Scientist: Which surface of the target, mitochondrial glutaredoxin-2 from Endopterygota, does this antibody Fv cover? These are the sequences.

Target: MSSKKLDLVKKLIESDFVVIFSKTFCPHCNVTKNIFEDIDQNFTAIELDRRKDCEEIQKVLKRITGARTVPRVFVNGVFIGGASDVKELYENGDLLKYLNNYNRT

Starting design: VH: EVQLVQSGAEVKKPGESLKISCQAFGYEFILYPTEWIRQMPGQGLEWIGLIDLFLERINYNENFKGQATLSADKSSSTAYLQWSSLKASDTAMYFCARPLGKSAYLNALEYWGQGTMVTVSS VL: DVVMTQTPLSLPVTPGEPASISCTSGQSLAELVPSSNLHWYLQKPGQSPKLLIYKVSNRASGVPDRFSGSGSGTDFTLKISRVEAEDVGVYFCSQKLGTTITFGQGTKLEIK

Modelled complex:
């Protein structure tokens, strides 16, 4: 695996406070985006299915998160999970707490 | 298999400095933070701080800023804790740890080093 | 700052009986600390702590199903359905605010 692609993915992760690695057709990705929209949290979505380097990025995401599946959600550079993790945080009222905690640091 | 191996026990005098190593095995060292915790004899656990080589961040417990310094050597997969001007009250077991998976700030500490006992006495 | 209070501090148990340990986050910041950041560790005599339960109720790899965690808000519980001799040690809860981890003071579980 190229260190050049690892550096690229790091730059993408750091490009916004909330970054979602996504595919445009993915229902789980859309649910995840809707959750952030519901709480008025801006985010950047990286639409992997619109990139030529989709496979290389998914390999890096597997290395750094443990899975290549989408969505992969990062807050302030830190991986917080996939769709089910974000949904759980949203439903139990913890998502805003995490976002506020990362803004304080 | 994931393993964290710490340097051996040390006996120090007040005013001396300390440098403890924590060598990582079985995982990609630069992709996980290394966290440091101490335990004074017969007492609970205190978080000291973390070093995150991927995000290039170091965070300290406010109580230990100015005393603790965290660093790492990527080529040897080794994290270091330095402690300046030791006091008898710094006598403790010092641990390094790695968080669960890649979700570093959700922060269950899954793997722990064996600990380094540091005794500070005159 | 989050203060974690564990009760009891000492827990003698007869083998085969259940045990319960409470962890309370007693602070003005309870509404700001994610409850899902609550974890449990076991430190057996002479050993490093080992992760037991993460995110309130999830057992770590290799942890027997006699261990369970529950709770929400500021009040969390670790239960052992049937205590075994190997369960002796000190149990710690932990929680995180920002990057800082705070641990409970520990509960020493002993066999009667």
């Amino acid at each position: 695996m190229s260190s050049k692609k690892l550096d690229l993915v790091k730059k993408l992760i750091e490009s916004d406070f909330v970054v979602i690695f996504s595919k445009t057709f993915c229902p789980h990705c859309n649910v995840t985006k809707n959750i952030f929209e519901d709480i008025d949290q801006n985010f950047t979505a990286i639409e992997l299915d619109r990139r030529k380097d989709c496979e290389e990025i998914q390999k890096v995401l597997k290395r750094i998160t443990g899975a290549r599946t989408v969505p992969r959600v990062f807050v302030n550079g830190v991986f917080i999970g996939g769709a089910s993790d974000v949904k759980e945080l949203y439903e139990n009222g913890d998502l805003l707490k995490y976002l506020n905690n990362y803004n304080r640091t | 298999e994931v393993q964290l191996v710490q340097s051996g026990a040390e006996v120090k005098k007040p005013g001396e400095s300390l440098k403890i190593s924590c060598q990582a095995f079985g995982y990609e060292f630069i992709l996980y933070p290394t966290e440091w915790i101490r335990q004074m004899p017969g007492q609970g656990l205190e978080w000291i701080g973390l070093i995150d080589l991927f995000l290039e961040r170091i965070n300290y417990n406010e109580n230990f800023k100015g005393q603790a310094t965290l660093s790492a050597d990527k080529s040897s997969s080794t994290a270091y804790l330095q402690w300046s001007s030791l006091k008898a009250s710094d006598t403790a077991m010092y641990f390094c740890a790695r968080p669960l998976g890649k979700s570093a700030y959700l922060n269950a500490l899954e793997y722990w080093g064996q600990g380094t006992m540091v005794t500070v006495s005159s | 700052d989050v203060v974690m209070t564990q009760t009891p501090l000492s827990l003698p148990v007869t083998p085969g009986e259940p045990a319960s340990i409470s962890c309370t986050s007693g602070q003005s910041l309870a509404e700001l600390v994610p409850s899902s950041n609550l974890h449990w560790y076991l430190q057996k005599p002479g050993q490093s702590p080992k992760l037991l339960i993460y995110k309130v109720s999830n057992r770590a790899s290799g942890v027997p199903d006699r261990f369970s965690g529950s709770g929400s808000g500021t009040d969390f519980t670790l239960k052992i359905s049937r205590v075994e001799a190997e369960d002796v040690g000190v149990y710690f809860c932990s929680q995180k605010l920002g990057t800082t981890i705070t641990f409970g003071q520990g509960t020493k579980l002993e066999i009667k």

Colleague: It covers several helices and an adjoining strand, where hydrophobic residues such as L6, I64 and Y98 lie among the charged K10, R63 and D94. Numbering is sequential along each chain. All structures and outcomes here are computed predictions about the interface, not measurements.

Scientist: What does the first round, heavy-chain L55Q, do?

Colleague: This CDR-H2 leucine rests against target G77. The substitution is predicted to impair binding severely, and no reliable pose emerges. Glycine leaves the target backbone exposed, and a nonpolar leucine probably covers it better than a glutamine that needs hydrogen-bond partners.

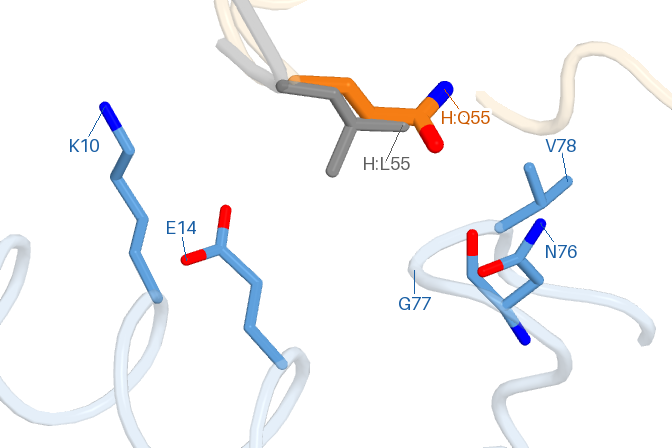
Heavy-chain L55Q near target N76, G77 and V78, with the old side chain gray, the new one orange and target residues blue. Each close-up shows one of several predicted models, with close polar atoms joined by dashes; the text goes by what most predictions agree on, which may be fewer bonds.

Scientist: And heavy-chain F54Y with light-chain A30L?

Colleague: Heavy-chain F54 sits against target L6, K10 and I13, its backbone hydrogen-bonding to K10, while light-chain A30 only grazes target K97. The pair is strongly disfavored by the calculation, leaving the pose uncertain. A hydroxyl may suit that greasy patch poorly, but either substitution could be responsible.

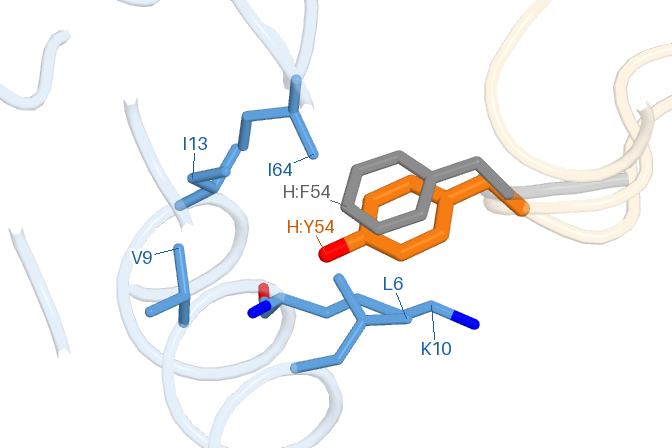
Heavy-chain F54Y overlaid on the earlier pose, near target L6, K10 and I13.

Scientist: What about heavy-chain K102S with light-chain P34H?

Colleague: The CDR-H3 lysine brushes target R63, T65, G66 and F79, and the CDR-L1 proline nestles against target D94, K97 and Y98. This variant is predicted to bind far worse. There is no dependable pose to inspect, though losing proline might loosen the loop.

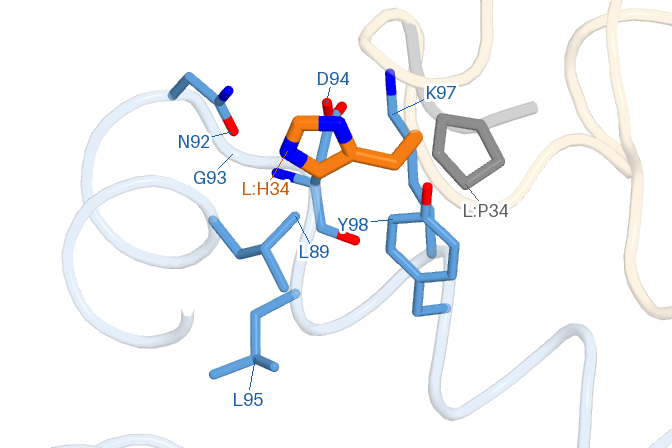
Light-chain P34H overlaid on the earlier pose, near target D94, K97 and Y98.

Scientist: How does heavy-chain E28D/E56S fare?

Colleague: Both glutamates form salt bridges, E28 with target R63 and E56 with target K10. The predicted effect is strongly negative, and the binder cannot be placed with confidence. Aspartate shortens one side chain's reach and serine removes the other's charge, so either bridge could suffer.

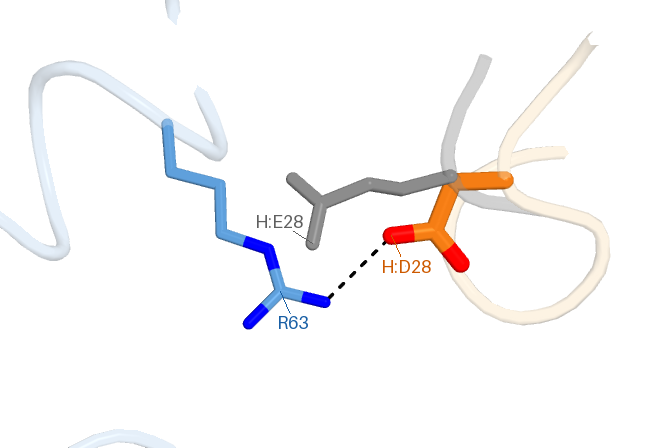
Heavy-chain E28D beside target R63.

Scientist: What happens with light-chain P34Y/S36A?

Colleague: The proline lies against target D94, K97 and Y98, and the serine hydrogen-bonds to D94 and Y98. Replacing both is predicted to impair binding greatly, with no trustworthy pose. Alanine lacks the serine's hydroxyl, and a large ring may fit badly at position 34, though neither proline substitution is tested alone.

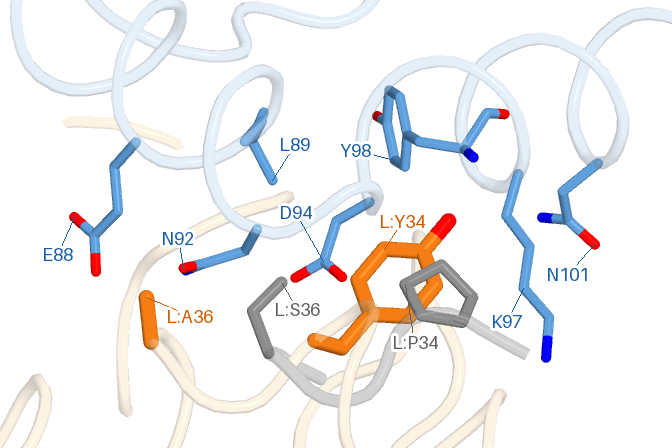
Light-chain P34Y/S36A with target D94, K97 and Y98.

Scientist: And heavy-chain R57Q with light-chain S35A?

Colleague: The arginine leans on target N76 and hydrogen-bonds to its backbone. The serine bonds to target D94 through both backbone and side chain. The calculation heavily disfavors the pair and settles on no clear pose. Lost hydrogen bonds at either site are a plausible cause. The starting design remains the best design so far.

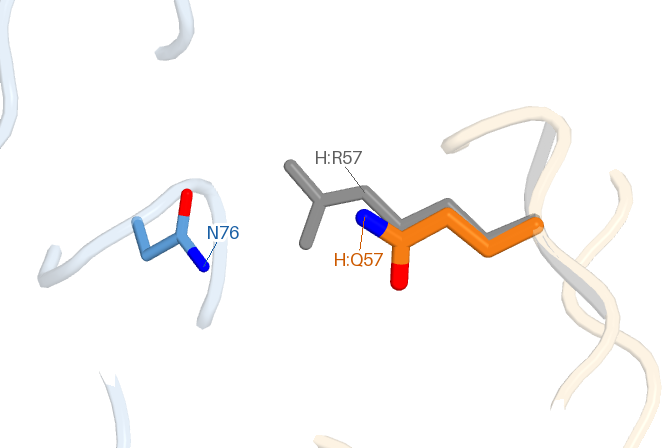
Heavy-chain R57Q overlaid on the earlier pose, beside target N76.

Scientist: What does light-chain N37S do?

Colleague: This CDR-L1 asparagine presses against target Y98 and hydrogen-bonds to it. The variant is predicted to bind far better and becomes the best design so far. Serine hardly reaches Y98, but heavy-chain A104 gains a backbone-to-backbone hydrogen bond with target F79. Heavy-chain S103 also meets F79 and heavy-chain F54 reaches target I64, while heavy-chain L31 loses target L6. The smaller side chain may let CDR-H3 settle against the target strand.

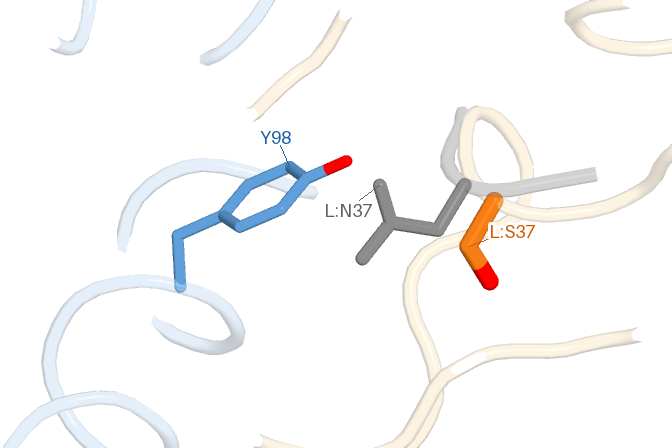
Light-chain N37S beside target Y98.

Scientist: On that design, what about heavy-chain L31F with light-chain L32Y?

Colleague: Heavy-chain L31, in CDR-H1, touches target R63 and I64, and the backbone of light-chain L32 hydrogen-bonds to target N101. The predicted effect is negative. Phenylalanine adds target L6 and tyrosine adds target R104. Elsewhere, CDR-H3 gains contact with target V78 and Y98, but hydrogen bonds vanish between heavy-chain Y105 and target D85, and between light-chain S36 and target Y98. Those losses may outweigh the extra packing.

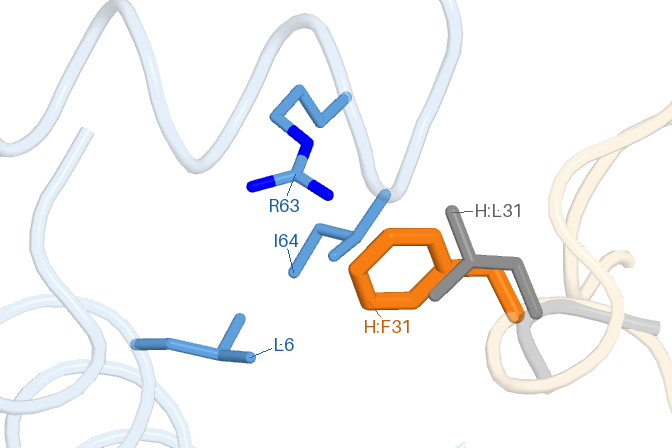
Heavy-chain L31F with target L6, R63 and I64.

Scientist: And light-chain L32Y alone?

Colleague: The leucine, in CDR-L1, again starts with its backbone bond to target N101. The substitution is strongly disfavored by the calculation. That bond survives, but heavy-chain A104 loses its bond to target F79, and heavy-chain R57 and K102 lose packing against target N76 and T65. Local contacts don't explain the result; the binder may shift as a whole in this background.

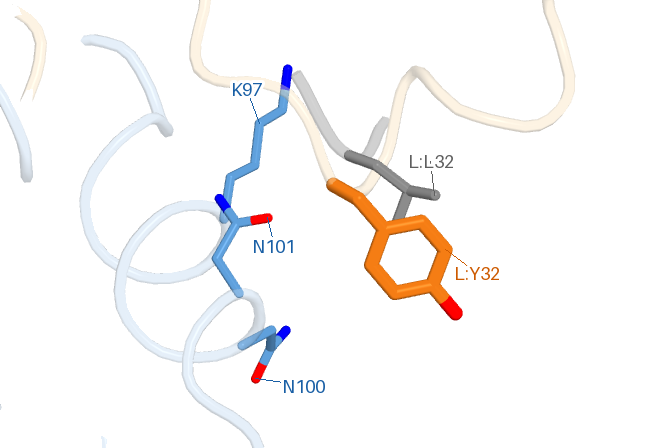
Light-chain L32Y near target K97, N100 and N101.

Scientist: How does heavy-chain L31F/Y105L turn out?

Colleague: L31 contacts target R63 and I64, while Y105, in CDR-H3, lies on target I80 and D85 and hydrogen-bonds to D85. The pair is predicted to improve binding, and both are carried forward. F31 adds target L6, and L105 meets target D85, L89 and Y98. Light-chain K55 gains a salt bridge to target E88, although some contacts with target R63, N76 and K97 go. A better hydrophobic fit is plausible, but neither substitution can take sole credit.

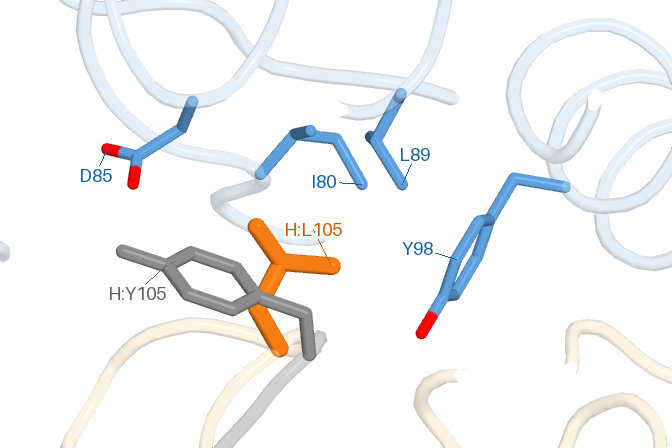
Heavy-chain Y105L among target I80, D85, L89 and Y98.

Scientist: What comes of heavy-chain F31W/K102H?

Colleague: F31 covers target L6, R63 and I64. K102 now hydrogen-bonds to the backbone of target R63 and runs along I64 and T65. The variant is predicted to bind much worse, and its pose is unresolved. Tryptophan may be too bulky, or histidine too short to replace the lysine.

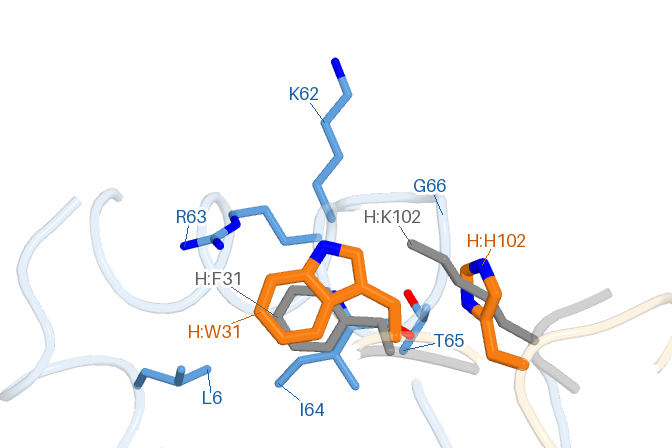
Heavy-chain F31W/K102H overlaid on the earlier pose, near target L6, R63, I64 and T65.

Scientist: And heavy-chain E56S by itself?

Colleague: The glutamate pairs with target K10. Predicted binding is essentially unchanged, and the substitution is not kept. Serine hydrogen-bonds to K10, perhaps compensating for the salt bridge. That casts suspicion on heavy-chain E28D in the earlier round, although the background has since changed.

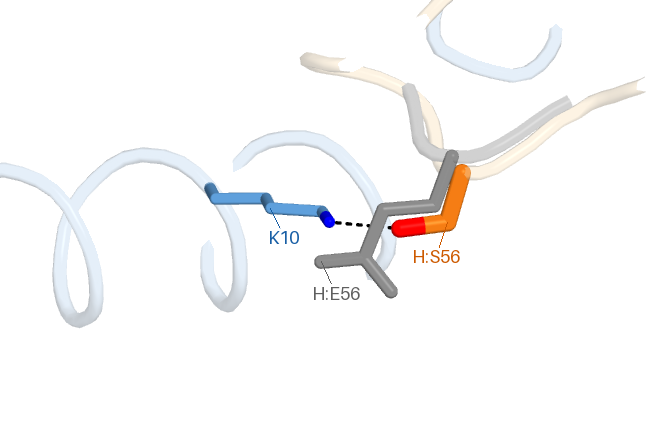
Heavy-chain E56S beside target K10.

Scientist: What about heavy-chain N107F/E110A?

Colleague: Both sit in CDR-H3, where N107 skims target Y98 and E110 has no persistent target contact. This pair is favored by the calculation and joins the best design so far. F107 rests on target V78, while A110 still has no steady partner. Covering the valine with a nonpolar ring could explain the gain, but removing the charge may also matter.

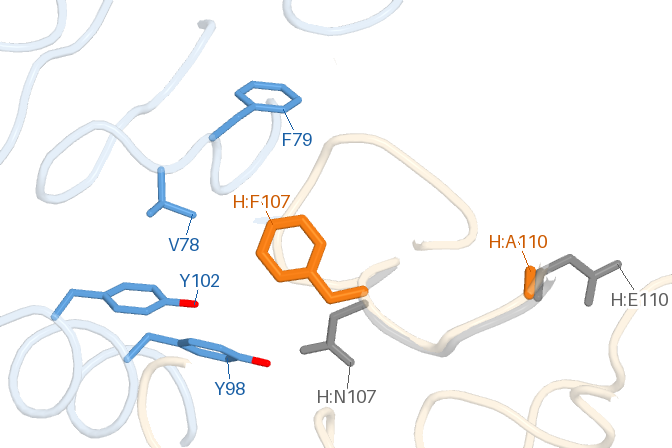
Heavy-chain N107F/E110A with target V78, F79, Y98 and Y102.

Scientist: What does light-chain L32Y do in this background?

Colleague: The leucine's backbone still bonds to target N101. This time the predicted effect is about neutral, and leucine stays. Tyrosine makes only glancing contact with target K97 and N101. Its cost apparently depends on the rest of the interface, for reasons the contacts leave unclear.

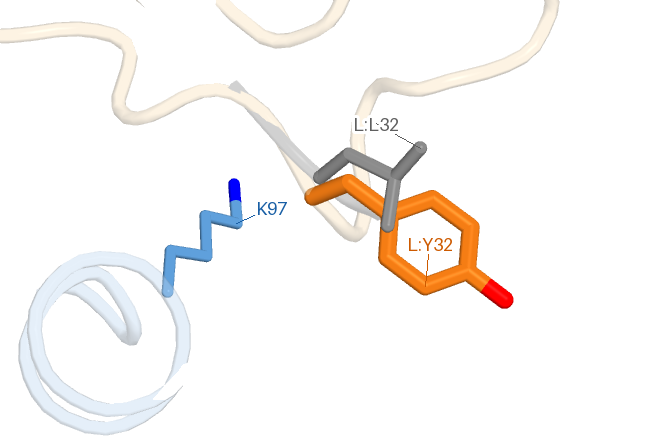
Light-chain L32Y beside target K97.

Scientist: And heavy-chain F54M?

Colleague: The CDR-H2 ring now contacts target L6, K10, I13 and I64, and the backbone bonds to K10. Methionine is predicted to impair binding sharply, with no convincing pose. It is hydrophobic too, so the patch seems to need phenylalanine's flat, rigid shape as well.

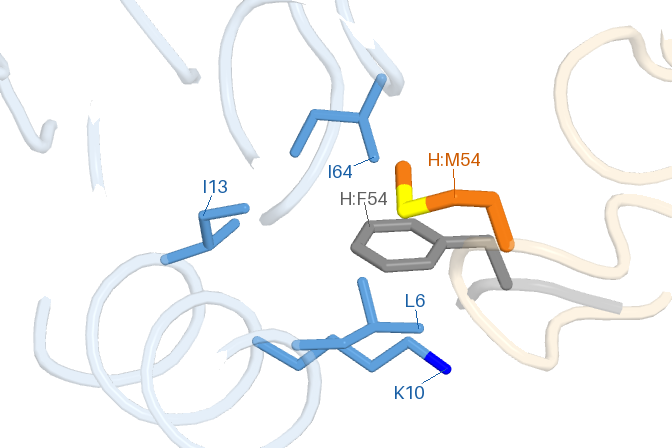
Heavy-chain F54M among target L6, K10, I13 and I64.

Scientist: How about heavy-chain F54Y/L105D?

Colleague: F54 holds that same patch, and L105 lies against target D85 and L89. The predicted effect is large and negative. Y54 keeps target K10 and I64 but loses L6 and I13, while D105 hydrogen-bonds to target Y102 instead. Heavy-chain L106 gains target I80 and Y98, but other heavy-chain contacts with target N76, G77 and F79 disappear. Added polarity may disturb both sites, and target D85 may repel the aspartate.

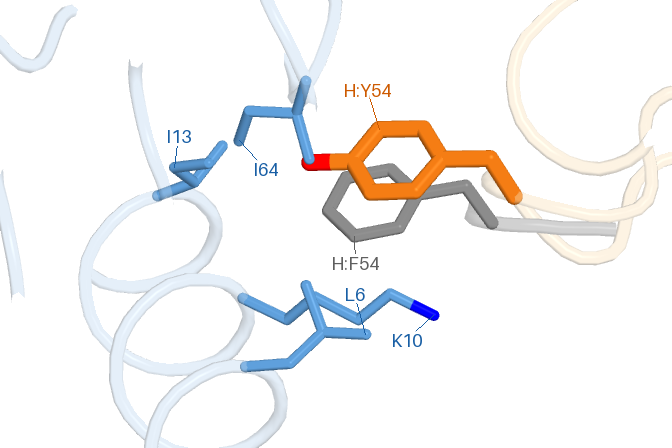
Heavy-chain F54Y among target L6, K10, I13 and I64.

Scientist: Which design is best overall?

Colleague: The one carrying light-chain N37S and heavy-chain L31F/Y105L/N107F/E110A. It is predicted to bind far better than the start, with a confidently modelled interface.

Final design: VH: EVQLVQSGAEVKKPGESLKISCQAFGYEFIFYPTEWIRQMPGQGLEWIGLIDLFLERINYNENFKGQATLSADKSSSTAYLQWSSLKASDTAMYFCARPLGKSALLFALAYWGQGTMVTVSS VL: DVVMTQTPLSLPVTPGEPASISCTSGQSLAELVPSSSLHWYLQKPGQSPKLLIYKVSNRASGVPDRFSGSGSGTDFTLKISRVEAEDVGVYFCSQKLGTTITFGQGTKLEIK

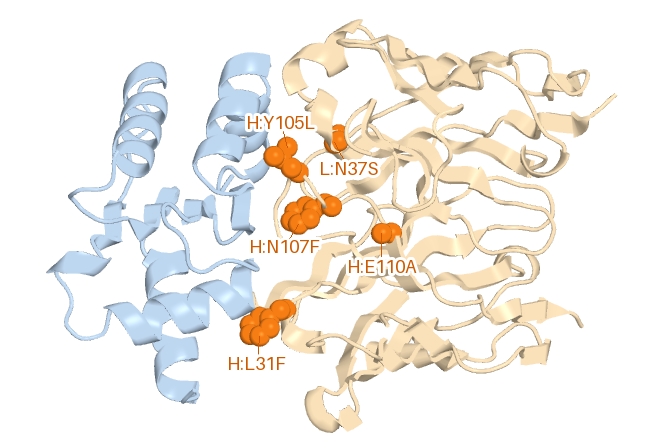
The final complex, with the target pale blue, the binder pale orange and side chains that differ from the start as orange spheres.

Scientist: So what does this target want from a binder?

Colleague: The predictions favor closely fitted nonpolar side chains on the heavy chain: phenylalanine at 54 against target L6, I13 and I64, and leucine at 55 over target G77. Paired substitutions also support phenylalanine at 31 near target L6, leucine at 105 against target L89 and phenylalanine at 107 on target V78. On the light chain they favor a small serine at 37, which accompanies backbone pairing between CDR-H3 and target F79.

The favored design also keeps light-chain P34, S35 and S36 around target D94 and Y98, heavy-chain E28 and K102 at target R63, and heavy-chain R57 at target N76, though none is tested alone. The salt bridge to target K10 appears replaceable by a hydrogen bond.

The calculations argue against polar or flexible replacements at heavy-chain 54 and 55, and find no benefit in tyrosine at light-chain 32. More tentatively, they discourage aspartate at heavy-chain 105, tryptophan at heavy-chain 31 and aromatic rings at light-chain 34.